# Side-chain replacements in a nanobody against Pnap_0466

The starting design is a 120-residue nanobody modelled against the UPF0225 protein Pnap_0466 of Polaromonas naphthalenivorans.

Target sequence: MTTPCPCGRTSANSAKPAKTQPLPFFACCGPYLNESVPAPDAHALMRSRYSAFVLQRADYLLATWHASTRPAALDFAPGAKWLGLDVRSHRVLDADHAEVEFVARCREAGRATRLHERSRFVRESERWFYVDGDQF

Starting nanobody: QVQLVESGGGLVQAGGSLRLSCAASGFTYPIDIMGWYRQAPGKQRELVAAISSDGSTDYADFVEGRFTISRGNAKNTVYLQMNSLSVEDTAVYYCATLTRGIGGVRIRYWGQGTQVTVSS

Folding the sequences together gives this model.
């Protein structure tokens, strides 16, 4: 019932004192992945796409990929274990353009791997799409 | 802005030769594998040849030594030299790329295709 959202987003347990707890999937990325609710901004979209990678939801990833860079297919290798997401910044460039910088970590065949990307997002027809990014 | 631009297709007589080219642009990461697939009317798309970044090649059995895949020096360009063509080689030929994402995800792109027609 209260499965933690893969994206690792937290909320305060109470206003005083502030305590953080993992948000459940149904109250975090679940509506975007399962109920066709559009992500309200690039930050929410980025988190939902991370959750989609964890859950191997190629359909969601392709649907939220901007057409100019959208791949034809995604193939998920078995054995990847996702370790977490750290969102470093969210920069709103204008009403239709934003960037999200993040670090995602994965264990693959016993080895830790790391993606540090500043991803670019555009809003078209009231929906946000992932375009591409710079990796560090 | 990811683009795979094929060229070199056309009409050729049986026994003839064609050289296909594909230029890949708009990728932020090195392309691990480039290759050629083909699709004849009413048939499924099938691998013709692939070449990895280390130069290793793979050919479909039906190629029978007639085709050679090569990769441009330090470039995201791939070529397919097609010799001894027969009517059975008539198809749309697609350039393909495979890049690697985090978590072992493989990410595939296709070009628009170029028609090869072999007449008797």
């Amino acid at each position: 019932m209260t499965t933690p959202c893969p994206c690792g987003r937290t909320s305060a347990n109470s206003a005083k004192p502030a305590k953080t707890q993992p948000l459940p999937f149904f109250a975090c990325c679940g509506p975007y992945l399962n109920e066709s609710v559009p992500a309200p901004d690039a930050h929410a979209l980025m988190r939902s796409r991370y959750s989609a990678f964890v859950l191997q939801r190629a359909d969601y990833l392709l649907a939220t990929w901007h057409a100019s860079t959208r791949p034809a297919a995604l193939d998920f290798a078995p054995g990847a274990k996702w370790l977490g997401l750290d969102v470093r910044s969210h920069r709103v460039l204008d009403a239709d353009h934003a960037e999200v910088e993040f670090v995602a970590r994965c264990r693959e065949a016993g080895r830790a791997t790391r993606l540090h990307e500043r991803s670019r997002f555009v809003r078209e027809s009231e929906r946000w799409f992932y375009v591409d990014g710079d990796q560090f | 802005q990811v683009q795979l631009v094929e060229s070199g297709g056309g009409l050729v007589q049986a026994g003839g030769s064609l050289r296909l080219s594909c230029a890949a642009s708009g990728f932020t990461y090195p392309i691990d594998i480039m290759g050629w697939y083909r699709q004849a009317p009413g048939k499924q798309r099938e691998l013709v040849a692939a070449i990895s970044s280390d130069g290793s090649t793979d050919y479909a059995d039906f190629v029978e030594g007639r085709f050679t895949i090569s990769r441009g020096n330090a470039k995201n360009t791939v070529y397919l030299q097609m010799n001894s063509l027969s009517v059975e080689d008539t198809a749309v030929y697609y350039c393909a790329t495979l890049t690697r994402g985090i978590g072992g995800v493989r990410i595939r792109y296709w070009g628009q295709g170029t028609q090869v027609t072999v007449s008797s």

Numbering is sequential along each chain and follows no antibody scheme. The binder engages mainly through CDR3, where the backbones of R106 and R108 pair with a target strand at D75, A72 and A73. Binder V105 and I107 cover target F53, P71, L74 and F76, while binder I102 lies against a patch that includes target W82, C106 and L115. Binder R100 forms a salt bridge with target E108.

All structures, and all judgments of whether binding rises, falls or holds, are computed rather than measured. Each variant is built on the best design so far, called the parent.

## I102→F and R106→L

The binder with these replacements is a stronger predicted hit than the starting design. Binder F102 keeps the isoleucine's contacts and also reaches target R105 and T113, while binder G103 gains a backbone hydrogen bond to target E108. Leucine preserves the backbone bond to target D75. The ring may cover its patch more fully, but neither replacement is tested alone. Both carry forward.

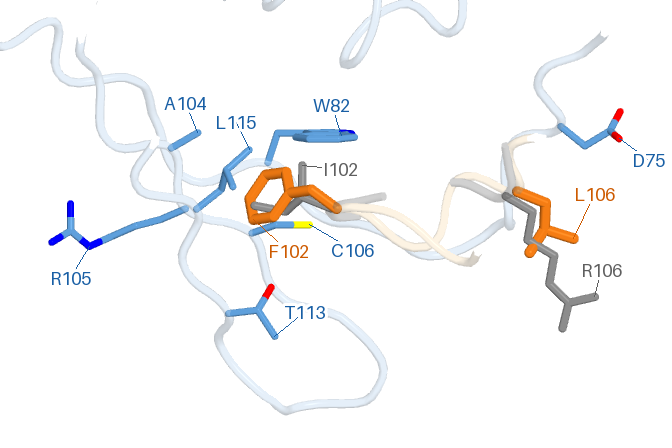
I102→F and R106→L near target D75, W82, C106 and L115, with old side chains gray, new ones orange and target residues blue. Throughout, dashed lines are the polar contacts of just the one model drawn; the text goes by what most predictions agree on, which may be fewer bonds.

## P30→E, S52→N and L106→M

Against the parent, this variant roughly ties on predicted affinity. Binder positions 30 and 52 have no lasting target contact before or after. Methionine keeps the bond to target D75, as expected of a backbone interaction. Binder G103 loses its bond to target E108, and binder V105 leaves target F53 and L74, without evident cost. The parent is retained.

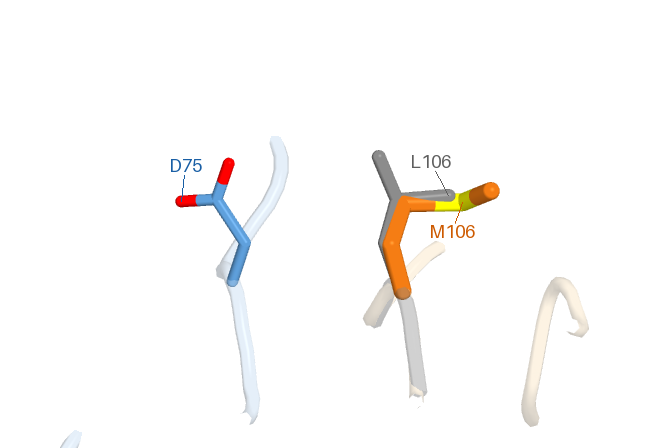
L106→M beside target D75.

## F102→Y

For the F102→Y variant, predicted affinity falls relative to the parent. Tyrosine still touches target W82, A104 and L115, but exchanges R105, C106, T113 and R114 for F53 and the target's own F102. Binder G103 and G104 both lose their bonds to target E108. The added hydroxyl may suit this largely nonpolar patch poorly, displacing the ring and the adjoining turn.

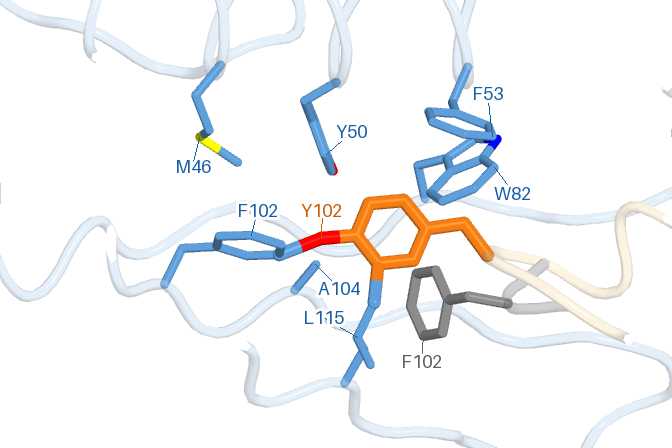
F102→Y among target F53, W82, F102, A104 and L115.

## R100→N, F102→K and G103→R

The binder carrying these three replacements is predicted to be a much weaker hit than the parent. It cannot be placed reliably on the target, so its contacts are unknown. The changes remove the arginine that pairs with target E108, the ring against target W82 and a flexible glycine. Any of these losses could contribute.

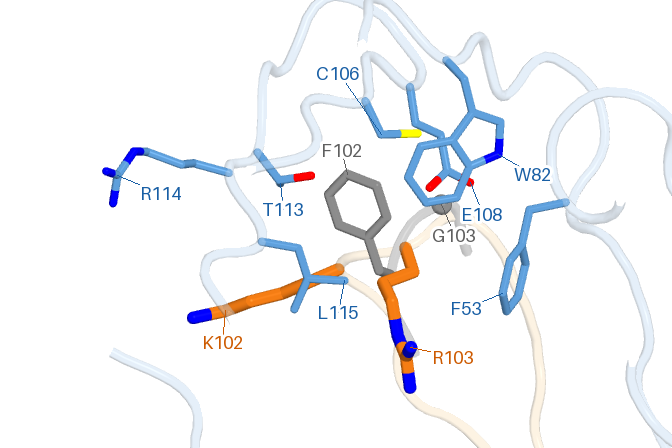
F102→K and G103→R, shown with target W82, C106, E108 and L115.

## G103→S, L106→Y and I107→L

Against the parent, this variant loses on computed affinity. Where glycine offers target E108 a backbone bond, serine hydrogen-bonds to both E108 and T113. Tyrosine keeps the backbone pairing with target D75, and binder L107 adds target W65 to its position's contacts with P71 and L74. A few contacts disappear elsewhere, including that of binder F102 with target A104, but this mixed picture does not clearly explain the decline.

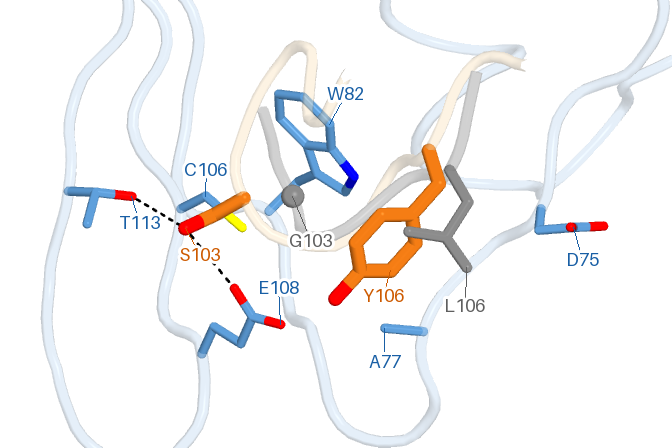
G103→S and L106→Y near target D75, C106, E108 and T113.

## G103→Y

With G103→Y alone, modelled affinity falls far below the parent's. The tyrosine rests on target E108 and T113 in place of glycine's backbone bond to E108, and new contacts from binder Y29 do not compensate. The turn probably depends on glycine's small size or its access to backbone angles that strain other residues.

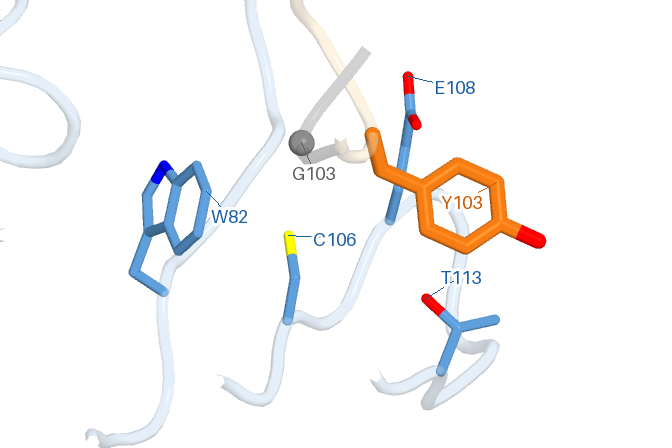
G103→Y beside target W82, C106, E108 and T113.

## G103→V and L106→H

The binder with this pair is a much weaker predicted hit than the parent. Histidine maintains the backbone bond to target D75. Valine touches target C106, E108 and T113 but lacks glycine's hydrogen bond, and binder F102 loses target A104, R105 and C106. The branched side chain may crowd its neighbour, although a cost from histidine cannot be excluded.

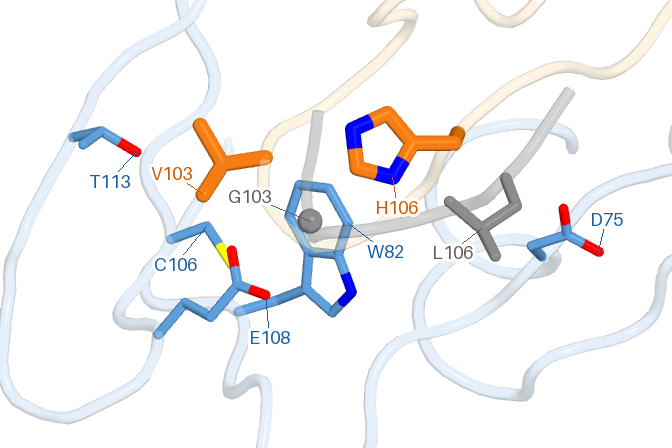
G103→V and L106→H near target D75, C106, E108 and T113.

## F102→R and V105→R

Against the parent, the double arginine variant loses heavily on predicted affinity. No dependable binding arrangement emerges. In the parent, binder F102 covers target W82 and L115, and binder V105 covers target F53, L74 and F76. Burying charges against these hydrophobic surfaces would probably be costly.

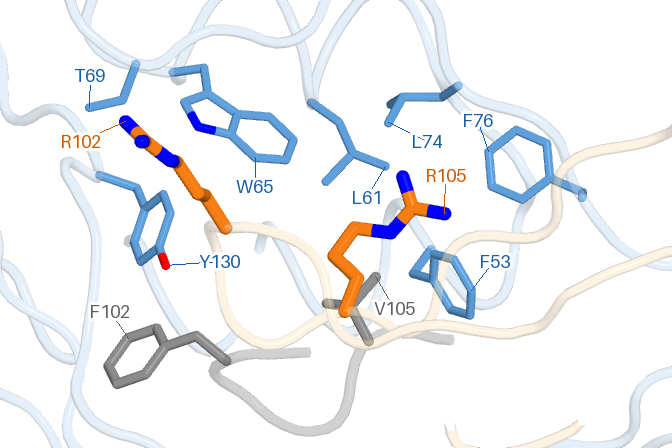
F102→R and V105→R, with the parent overlaid on the variant's pose, near target F53, W65, L74 and F76.

## G101→L, G104→A and V105→Y

For this variant, predicted affinity rises above the parent's. Binder L101 grazes target F53, W65 and L115, where glycine has no stable contact. Binder A104 gives up glycine's bond to target E108 and meets target F76, while Y105 trades valine's side-chain packing for a backbone bond to target D75.

The pose shifts, and the strand pairing slips by one residue: binder I107 now pairs with target A72 and A73, and binder L106 faces target W65, P71 and L74. Binder G103 gains a backbone bond to target A77 and framework Y37 bonds to target D75, as the binder's N-terminus releases target S68 and T69. The new register plausibly underlies the gain, though no single replacement can be credited. All three carry forward.

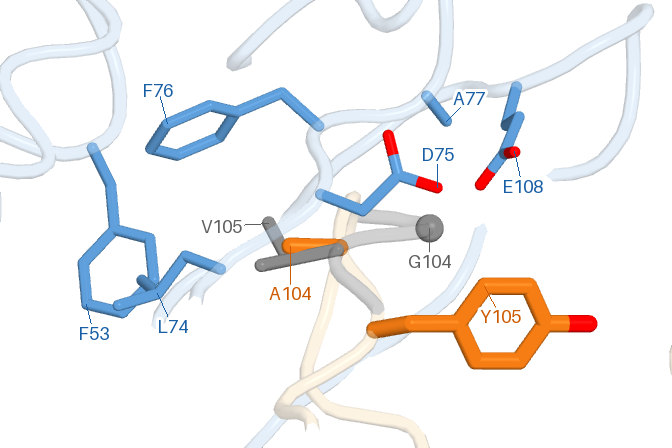
V105→Y and G104→A along target L74, D75, F76 and A77.

## I107→L

The binder with I107→L is expected to be a far weaker hit than its new parent. The backbone bonds to target A72 and A73 persist, but the side chain leaves target L74 for A72. Binder R108 also loses its bond to target T69. Isoleucine's β-branched shape favors extended strands and may fit here better, although these modest changes only partly explain so large a drop.

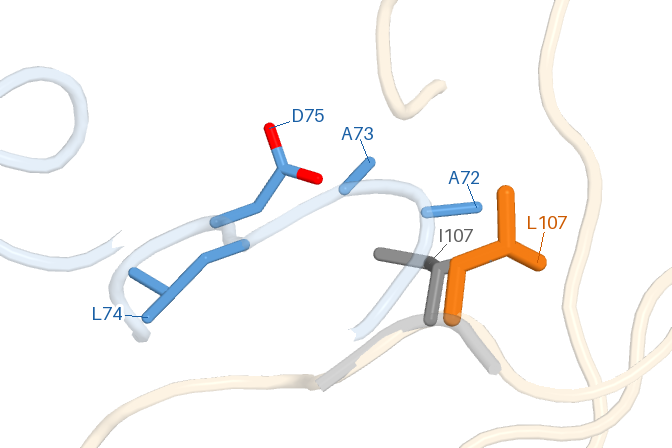
I107→L beside target A72, A73, L74 and D75.

## L101→G, F102→I and Y105→V

Against the parent, this triple reversion loses by a wide margin on computed affinity. Binder V105 returns to target F53, L74 and F76, I102 touches target F53, W82 and L115 but not C106, and G101 only brushes target L115. The pose shifts again, restoring the N-terminal contacts and breaking the bonds from binder Y37 and G103 to target D75 and A77. This suggests that the parent's arrangement is the more favorable one.

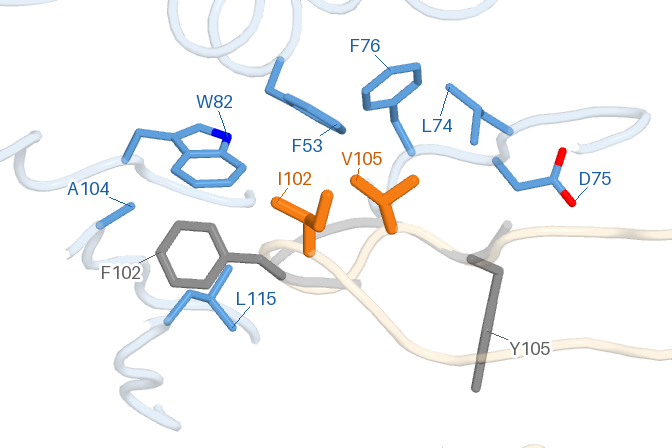
F102→I and Y105→V among target F53, L74, F76, W82 and L115.

## G103→D

For the G103→D variant, predicted affinity drops relative to the parent. Aspartate retains the backbone bond to target A77 and adds contacts with A80 and C106, while binder F102 loses target C106. Crowding may again be responsible, perhaps compounded by a negative charge near target E108.

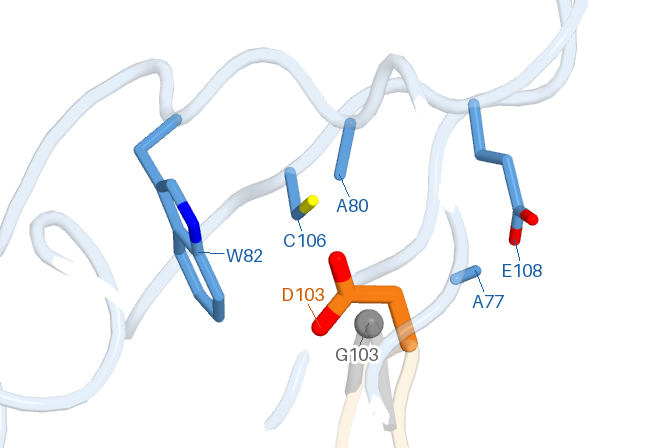
G103→D near target A77, A80, C106 and E108.

## L101→G and L106→R

The binder with these replacements is a predicted hit comparable to the parent. Glycine forfeits the light contacts of binder L101. Arginine touches the same target W65, P71 and L74 as leucine, presumably through its aliphatic stem. The salt bridge from binder R100 to target E108 disappears, suggesting that it is dispensable in this setting. The parent stays unchanged.

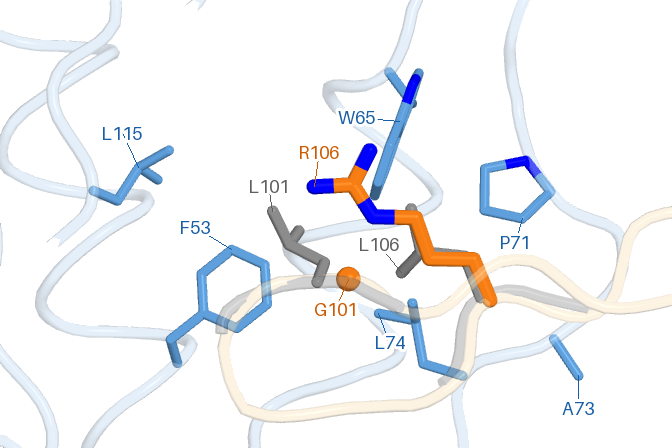
L106→R and L101→G with target F53, W65, P71, L74 and L115.

## F102→P

Against the parent, the F102→P variant wins on predicted affinity. Proline keeps target W82 and C106 while giving up target A104, R105 and L115, so broader contact cannot explain the gain. Its ring restricts the backbone and may hold the turn in a shape suited to the shifted pose, while remaining nonpolar. The replacement carries forward.

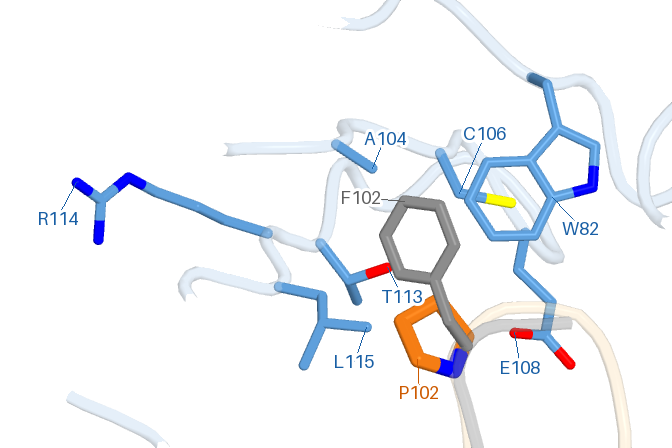
F102→P beside target W82, A104, C106 and L115.

## G103→K and R108→D

For this variant, modelled affinity falls sharply from the parent's. Lysine keeps the backbone bond to target A77, bonds to A80 and lies along K81, W82 and C106, but glycine's bond to target E108 is gone. Aspartate loses arginine's hydrogen bond to the backbone of target T69 and scarcely reaches target P71 and A72. Either replacement could account for the fall.

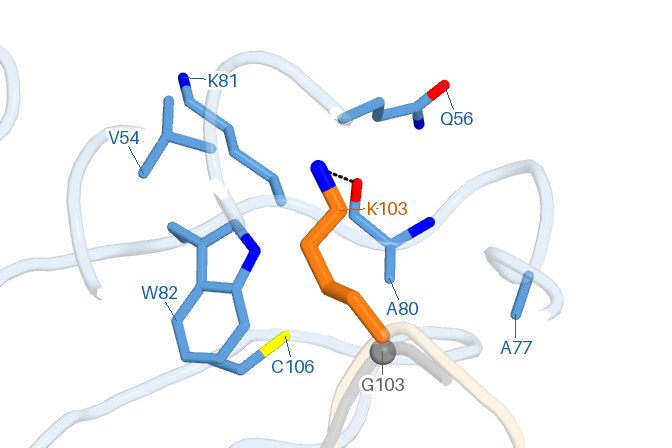
G103→K near target A77, A80, K81, W82 and C106.

## The final design and what the target favors

The best design carries G101→L, I102→P, G104→A, V105→Y and R106→L relative to the start. It is predicted to bind far more strongly than the starting design, and its interface is modelled with confidence.

Final nanobody: QVQLVESGGGLVQAGGSLRLSCAASGFTYPIDIMGWYRQAPGKQRELVAAISSDGSTDYADFVEGRFTISRGNAKNTVYLQMNSLSVEDTAVYYCATLTRLPGAYLIRYWGQGTQVTVSS

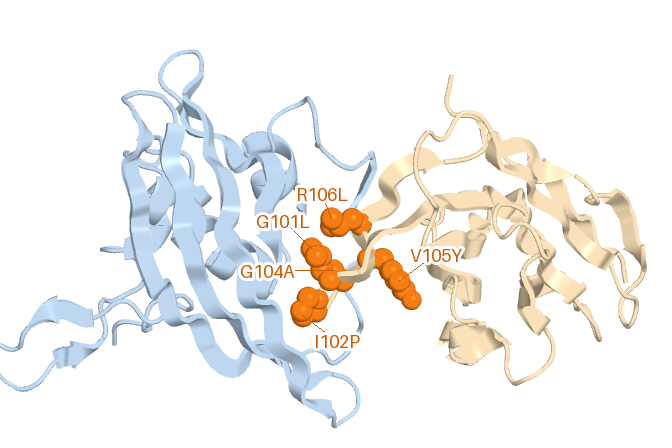
The final complex, with the target pale blue, the binder pale orange and side chains that differ from the start as orange spheres.

The predictions favor a CDR3 that pairs its backbone with the target's: binder I107 with target A72 and A73, Y105 with target D75, and G103 with target A77. Nonpolar side chains flank this pairing, with binder A104 on target F76, L106 on target W65, P71 and L74, and L101 on target F53. Binder Y37, R100 and R108 add polar links to target D75, E108 and T69, respectively.

Within the binder, the predictions favor a nonpolar residue at 102, preferably proline in the final pose, along with glycine at 103 and isoleucine at 107. Positions 101 and 106 appear more tolerant. They disfavor tyrosine at 102, leucine at 107 and every side chain tried at 103, even those that add contacts. Positive charges at 102 or 105 and aspartate at 108 also look best avoided, although that evidence comes only from combined replacements.